Designing a minibinder against a Prochlorococcus methyltransferase domain protein

The target is a methyltransferase domain-containing protein from Prochlorococcus, possibly one domain of a longer chain. Its binding site centres on a helix and a neighbouring strand, with a segment near the N-terminus at one side.

Target sequence: MERIPEPELMKNKEQVISYDEADFSEGEVNLINQINYYLLRKNISLSEKDLIVDLGCGPGNISEKLAIKWPNTEVVGIDGSKEMIMRAEYKKETSGNKKKLKNLRYICSDIKDIKSTNFFLKKEISLLVSNSLIHHITHLEDFVNTIRCLSSNITVNFHKDLKRPLDEKSALELKLQCSNKYNEILTNDYYASLKASYSYKELKNFILENDLSSLEVFEDGDKYLILYGNV

Starting binder, 82 residues: MEKELRDENGNLVFRVKVSEDGWIAIEYYHKGQDVYDLVISEGKAYLYYIDPENGGEVRMVKEEPASLEVIVRLLKEAIESS

Modelled complex:
């Protein structure tokens, strides 16, 4: 099926609240475990000198899990939605986990507008993560420009997103599975995200065309693609 | 709904947003940058600082019960801190 870009990112409070209230914990824990396995395979240990960036962090669920998993490593969540970032900051400051999140902070910035600024001058990024970000990006060149700007020779990139279904029937089957667990707002947004997702071939070709040969694209089952490595 | 206040030179100073579900956000701009947001929701007032010199880092610096007195005081503190 052809890709149908999403013309607008998450904009309204109802969508923000729906995403924030939903239980995505299984997939989030999986992502953390996949990142940890990759780092172990590369003999990479994260410490006080290191920095993790969660790009497109939304309401901060992944950022919080990163901060708890690597409690001695600074974590910065970045999202272009001020509503999402304020929600993430609120949860950090008012939840029972505040003491476990001392290493976590949030920045409101669109990924296209990210500059090499003072908040990165003290540390190179050791781990650059995104989850469900790539399908929101209409021009993948913007994504490349951002990860190149943020990456140094030590930066491990790990980006996970939906894989576009082969056909409309497969997309509708996935939508139905989603509706069994999540409300109509989330289900409709998931379906739009499936249609906006890239295929394996599209991401693979994009890597080749942009001289990103140190990144790899892997199919994580039938539902996900993982883009990881160095830039 | 959104309303703006600009100074004599056309620089944005305040932007007030009211959502359909009753959230009020009062954004304070200093030198063209959004540096404080006061959010009023469900009987609470939250003041967020957005640090322009640290990449736009966001910190919640106040959480208080919403009253007109608290709202006015928090806005005054935001202006005076900028």
């Amino acid at each position: 099926m052809e890709r149908i870009p999403e013309p607008e990112l998450m904009k309204n409070k109802e969508q923000v609240i729906s995403y924030d209230e939903a239980d995505f914990s299984e997939g989030e824990v999986n992502l953390i475990n996949q990142i940890n396995y990759y780092l172990l395979r590369k003999n990479i240990s994260l410490s006080e000198k290191d920095l993790i960036v969660d790009l497109g962090c939304g309401p901060g669920n992944i950022s919080e899990k990163l901060a708890i998993k690597w409690p001695n490593t600074e974590v910065v969540g970045i999202d272009g939605s001020k509503e999402m970032i304020m929600r993430a900051e609120y949860k950090k400051e008012t939840s029972g986990n505040k003491k476990k999140l001392k290493n976590l902070r949030y920045i409101c910035s669109d990924i296209k507008d990210i500059k090499s600024t003072n908040f990165f001058l003290k540390k190179e990024i050791s781990l650059l993560v995104s989850n469900s970000l790539i399908h929101h990006i209409t021009h993948l060149e913007d994504f490349v420009n951002t990860i190149r700007c943020l990456s140094s020779n030590i930066t491990v990139n790990f980006h996970k997103d939906l894989k576009r279904p082969l056909d409309e029937k497969s997309a509708l089957e996935l939508k139905l599975q989603c509706s069994n667990k999540y409300n109509e707002i989330l289900t409709n947004d998931y379906y739009a995200s499936l249609k906006a997702s890239y295929s394996y071939k599209e991401l693979k070709n994009f890597i080749l065309e942009n001289d990103l040969s140190s990144l790899e694209v892997f199919e994580d089952g039938d539902k996900y693609l993982i883009l990881y490595g160095n830039v | 709904m959104e309303k703006e206040l600009r100074d004599e030179n056309g620089n944005l100073v305040f932007r007030v947003k009211v959502s359909e579900d009753g959230w009020i956000a009062i954004e304070y701009y200093h030198k063209g940058q959004d540096v404080y947001d006061l959010v009023i929701s469900e009987g609470k007032a939250y003041l967020y600082y957005i640090d322009p010199e640290n990449g736009g880092e966001v910190r919640m610096v106040k959480e208080e019960p919403a009253s007109l007195e608290v709202i006015v005081r928090l806005l005054k503190e935001a202006i005076e801190s900028s």

The starting binder lays its strands against the target helix bearing Lys82, Met86, Glu89 and Tyr90. Its sixth strand also pairs with the target's strand, through backbone hydrogen bonds from binder Gly56 and Val58 to target Cys108 and Tyr106. All structures and effects on binding here are a prediction model's plausible guesses, not measurements.

1. Relative to the starting design, Tyr48Phe in strand 5 and Arg59Lys in strand 6 make the predicted interaction stronger. The ring at 48 loses its hydroxyl but still rests on target Met86 and Glu89, and residue 59 only grazes Glu89 either way. These contacts do not explain the gain, and neither mutation can be credited alone. Both carry forward as the current lead.

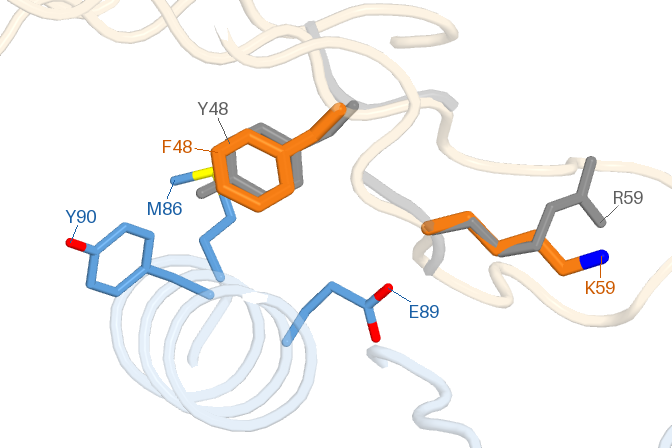
Tyr48Phe and Arg59Lys, with old side chains in gray, new ones in orange, and target Met86, Glu89 and Tyr90 in blue. These views use one predicted model apiece and draw its polar contacts as dashes; the text counts only contacts that most of the models share.

2. The candidate with Ser19Glu in strand 2 is predicted to underperform the current lead. Serine brushes target Lys13, whereas glutamate finds no stable partner, despite carrying the opposite charge to that lysine. Serine stays.

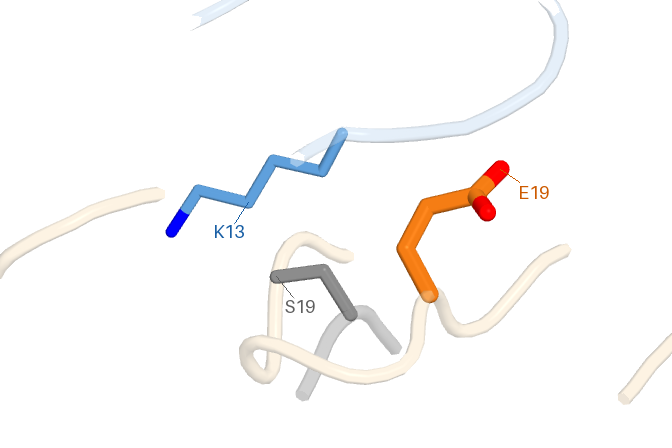
Ser19Glu beside target Lys13.

3. For Asp37Asn in strand 4, the computed affinity improves. Aspartate lies against target Lys82 and Met86 and forms a salt bridge with the lysine. Asparagine, similar in size but neutral, keeps only the Met86 contact. Meanwhile, binder Tyr29 gains a hydrogen bond to Lys82, and binder Trp23 reaches Met86. With binder Glu27 and Asp34 already pairing with that lysine, a third acid may be surplus. This candidate becomes the current lead.

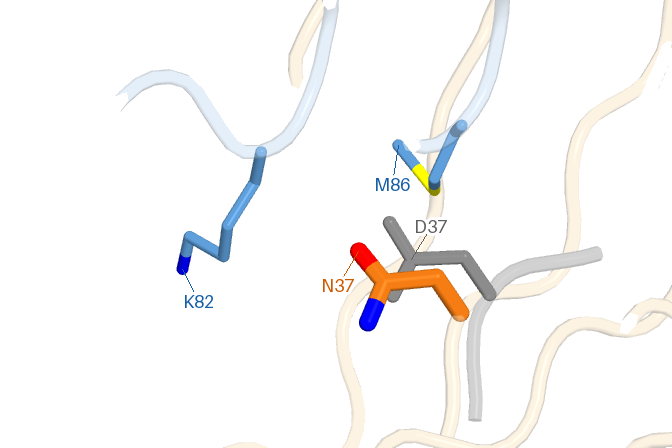
Asp37Asn with target Lys82 and Met86.

4. In this binder, Tyr49Lys in strand 5 does not appreciably alter predicted binding. Neither side chain engages the target steadily, plausibly because strand residues alternate sides and its neighbour Phe48 faces the interface. Tyrosine is retained.

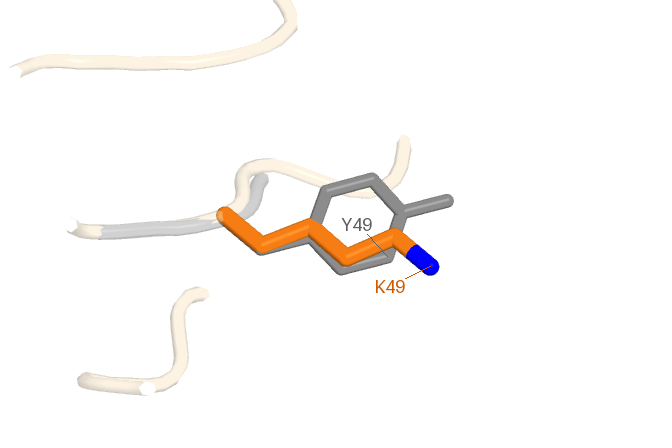
Tyr49Lys, with no target residue near enough to draw.

5. Compared with the current lead, Ala25Asn in strand 3 strengthens the modelled interaction. Alanine has no lasting target contact, and asparagine only skims target Lys82 and Met86. The benefit may be indirect: binder Asn37 now lies against Lys82 and hydrogen-bonds to it in place of binder Tyr29, while binder Trp23 gains contact with target Tyr90. The mutation joins the current lead.

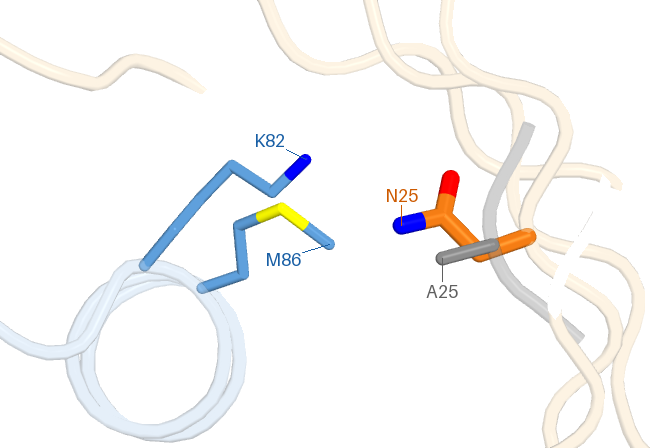
Ala25Asn near target Lys82 and Met86.

6. The binder with Tyr46Phe in strand 5 and Val58Asn in strand 6 is expected to fall far short of the current lead. Phe46 keeps target Tyr90 and adds Glu93 and Thr94. Asn58 keeps target Glu89 but loses valine's packing against Ile85 and its backbone hydrogen bond to Tyr106. Valine suits strands much better than asparagine does, so disrupted strand pairing is a likely cause, though the mutations are not tested separately. Both are dropped.

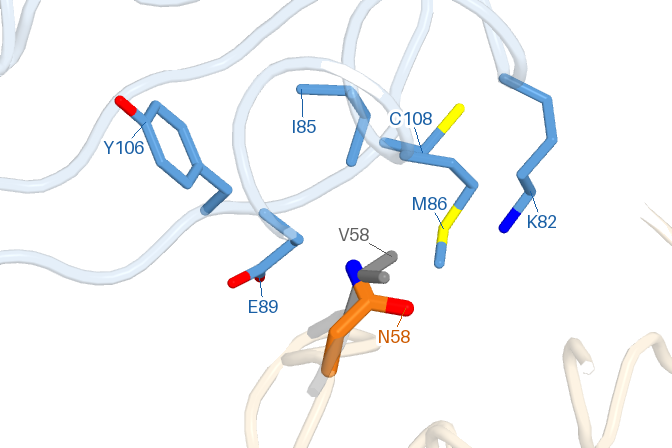
Val58Asn among target residues including Ile85, Glu89 and Tyr106.

7. For the loop mutation Glu20Asp, predicted affinity holds steady. Glutamate rests against target Asn12 and Lys13, while the shorter aspartate merely grazes target Ile17. That peripheral packing seems to contribute little, and the current lead stands.

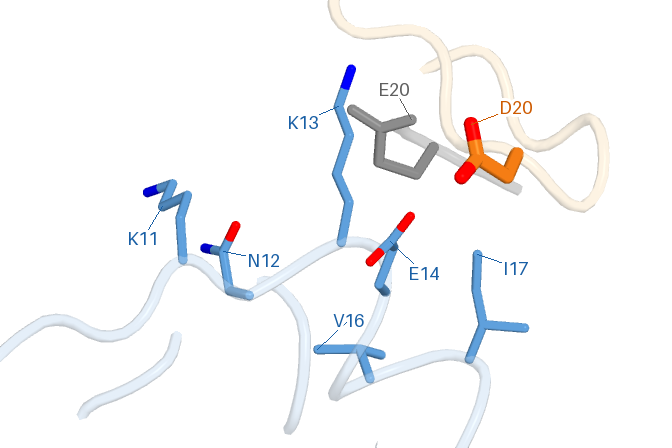
Glu20Asp near target residues including Asn12, Lys13 and Ile17.

8. Together, Tyr46Thr and Phe48Arg in strand 5 sharply reduce predicted binding. In the current lead, these two rings cover target Met86, Glu89 and Tyr90. The candidate cannot be placed confidently on the target, so its contacts are unknown. A small polar residue and a charged one presumably replace this broad packing surface poorly. Both rings stay.

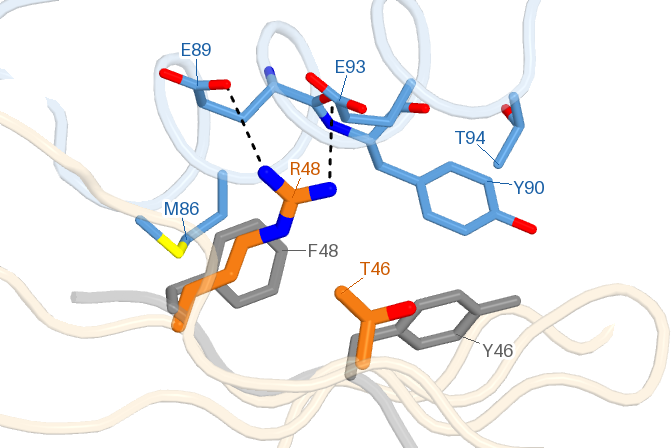
Tyr46Thr and Phe48Arg with target Met86, Glu89, Tyr90, Glu93 and Thr94.

9. Relative to the current lead, Asn25Gln makes the computed interaction weaker. One methylene longer, glutamine goes beyond asparagine's light touch and packs against target Glu83 and Met86. However, target Lys82 loses its salt bridge to binder Glu27 and its contacts with binder Asn37, although it regains binder Tyr29. The extra length appears to disturb the arrangement around the lysine, and Asn25 remains.

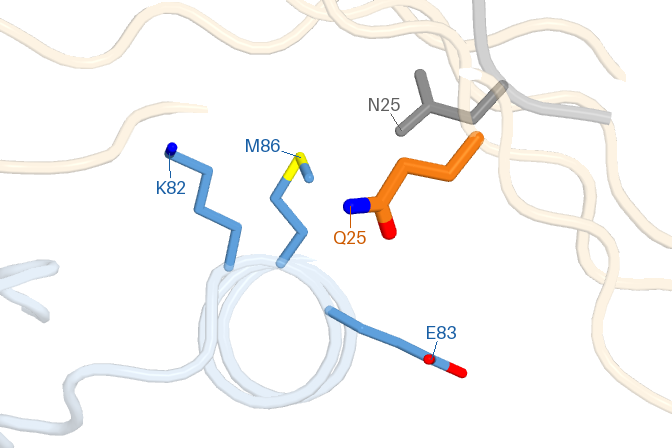
Asn25Gln with target Lys82, Glu83 and Met86.

10. The candidate combining Glu20Asp with Glu57Asp in strand 6 is predicted to trail the current lead. Asp20 makes no steady target contact. Asp57 keeps the salt bridge to target Arg105 but loses glutamate's packing against it. Since Glu20Asp alone changes little, the shorter reach at 57 is the likelier cause. Neither is kept.

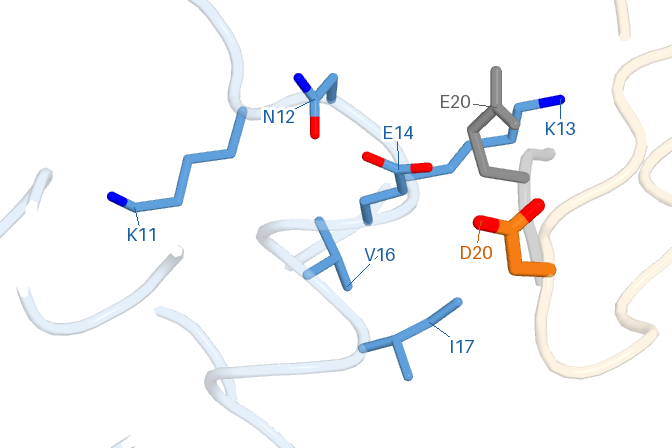
Glu20Asp alongside target residues including Asn12, Lys13 and Glu14.

11. For Asn37Phe with Glu57Phe, modelled affinity declines steeply. Phe37 still touches target Lys82 and Met86 but cannot make asparagine's hydrogen bond, and binder Glu27 loses its bridge to that lysine. Phe57 spreads over target Val76, Arg105, Ile107 and Phe119 while giving up the Arg105 salt bridge. Added hydrophobic contact apparently fails to repay the lost polar bonds, though each mutation's share is unknown. Both are discarded.

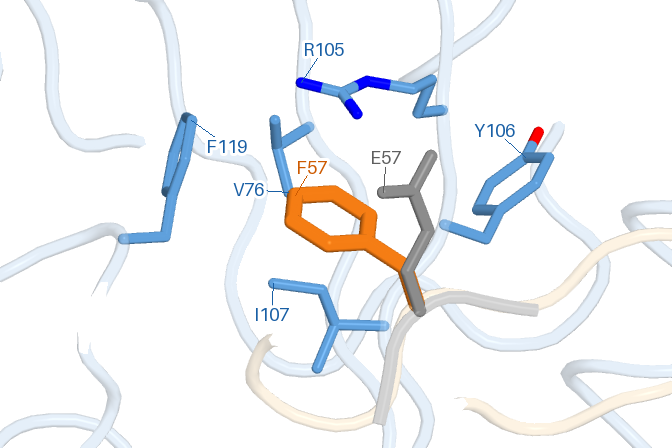
Glu57Phe with target Val76, Arg105, Tyr106, Ile107 and Phe119.

12. Pairing Glu20Asp with Tyr49Lys leaves predicted binding about the same. Residue 20 keeps target Lys13 but releases Asn12, and residue 49 again has no stable target partner. This agrees with the two single mutations, and the current lead is unchanged.

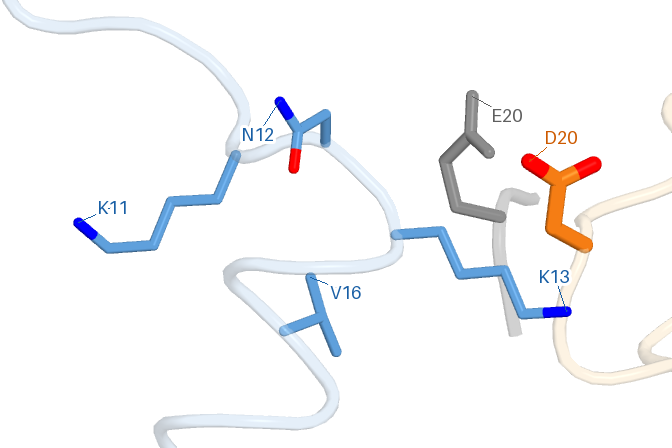
Glu20Asp beside target Lys11, Asn12, Lys13 and Val16.

13. Against the current lead, Trp23Gln in strand 3 and Asn54Lys in a loop make the predicted interaction neither stronger nor weaker. Tryptophan covers target Met86, Arg87 and Tyr90, whereas glutamine hydrogen-bonds to target Lys13, which also gains a salt bridge from binder Asp21. The new polar contacts may offset the lost packing. Residue 54 skims target Ile107 and Phe120 in either form. Neither mutation carries forward.

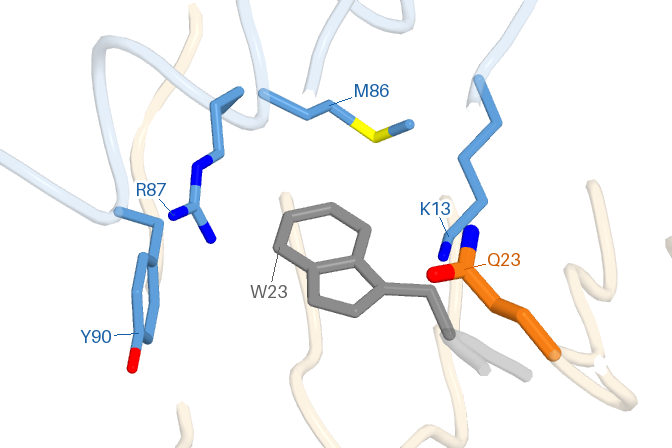
Trp23Gln with target Lys13, Met86, Arg87 and Tyr90.

14. The binder with Trp23Tyr is expected to match the current lead. Tyrosine exchanges tryptophan's contacts for packing against target Lys13 and a hydrogen bond to target Glu83, while binder Val39 picks up target Met86. The trade again looks even, and tryptophan stays.

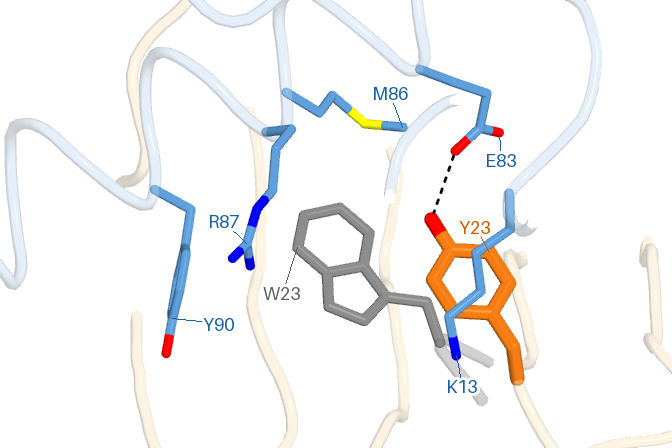
Trp23Tyr with target Lys13, Glu83, Met86, Arg87 and Tyr90.

15. For Trp23Phe with Asn25Leu, computed affinity drops greatly. Phe23 retains tryptophan's partners. Leu25, like glutamine before it, presses against target Glu83 and Met86, and the bridge from binder Glu27 to target Lys82 disappears again. That parallel points to position 25, although neither mutation is tested alone. Both are set aside.

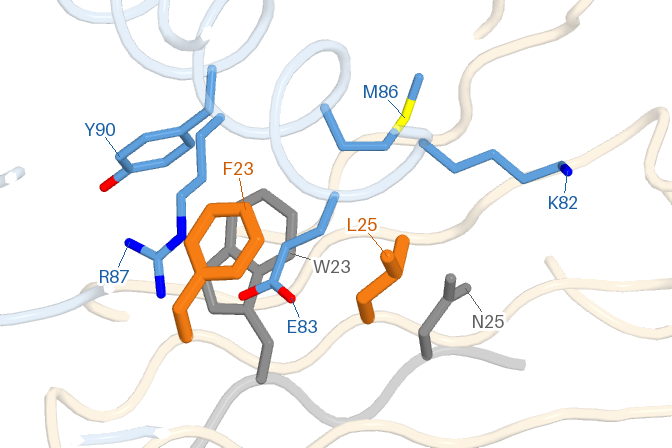
Trp23Phe and Asn25Leu with target Lys82, Glu83, Met86, Arg87 and Tyr90.

16. In this binder, Asp21Gln in a loop and Gly56Ala in strand 6 reduce predicted binding. Neutral glutamine loses aspartate's salt bridge to target Arg87 and its contact with target Val16. Alanine preserves the backbone hydrogen bond to target Cys108. The lost charge pair is a plausible cause, but a cost from the added methyl cannot be excluded. The current lead stands.

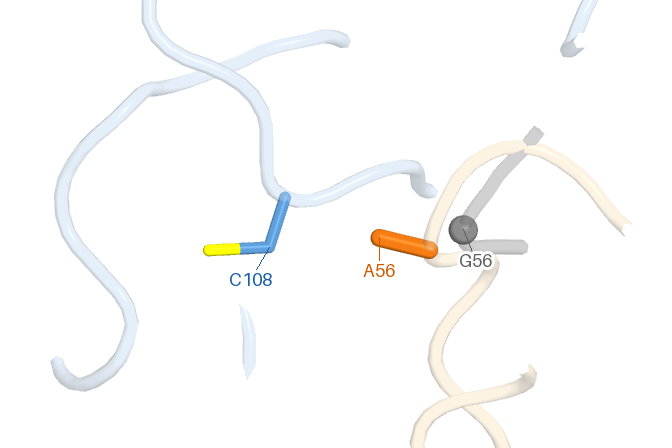
Gly56Ala beside target Cys108.

17. Relative to the current lead, Trp23Glu leaves the modelled interaction about as strong. Glutamate gives up the ring's packing on the target helix and forms a salt bridge with target Lys13, again suggesting that either patch can serve this position. The mutation is not adopted.

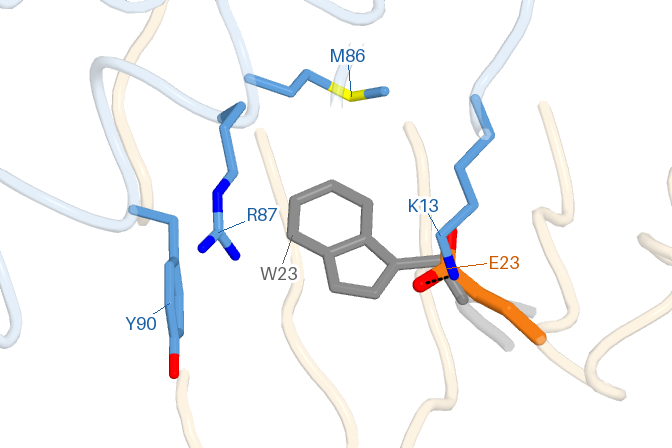
Trp23Glu with target Lys13, Met86, Arg87 and Tyr90.

18. The candidate with Asn37Trp is predicted to underperform the current lead. Tryptophan adds contacts with target Ile85 and Cys108 but lacks asparagine's hydrogen bond to target Lys82. Binder Trp23 and Phe48 also lose target Tyr90, suggesting that the bulky ring shifts the surrounding fit. Asparagine stays.

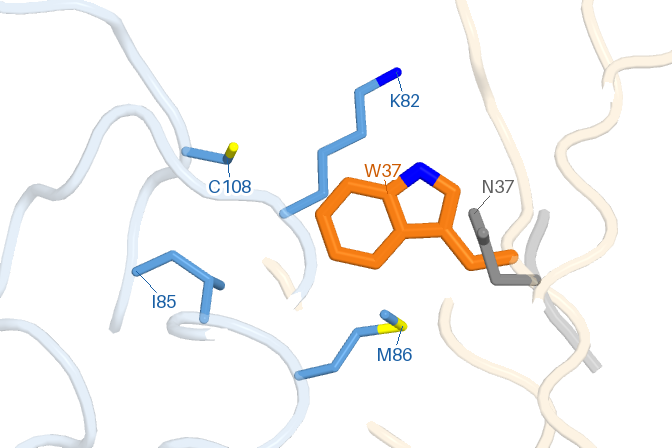
Asn37Trp with target Lys82, Ile85, Met86 and Cys108.

The best design overall is candidate 5, carrying Ala25Asn, Asp37Asn, Tyr48Phe and Arg59Lys. It is predicted to bind far better than the start, with a confidently modelled interface.

Final sequence: MEKELRDENGNLVFRVKVSEDGWINIEYYHKGQDVYNLVISEGKAYLFYIDPENGGEVKMVKEEPASLEVIVRLLKEAIESS

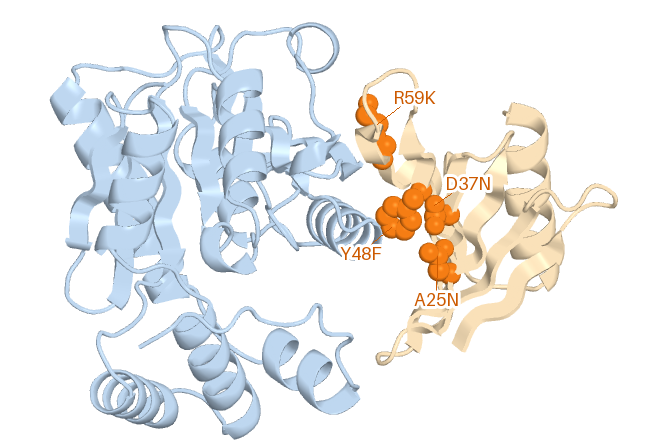
The final complex, with the target in pale blue, the binder in pale orange and side chains that differ from the start as orange spheres.

Against this target, the predictions favor a binder that combines helix packing with strand pairing. Aromatic rings at binder positions 46 and 48 cover the target helix around Met86 and Tyr90, helped by binder Met60. Binder Gly56 and Val58 bond to the target's backbone, and between them Glu57 offers both charge and reach to target Arg105.

Around target Lys82, the predictions favor acids at binder positions 27 and 34 and compact, neutral asparagines at 25 and 37. Binder Ser19 and Asp21 supply short polar partners for target Arg87, while binder positions 20, 23 and 49 tolerate some change. The changes to avoid are removing both rings at 46 and 48, breaking the strand pairing, and putting larger side chains at 19, 25 or 37, even where they add contacts.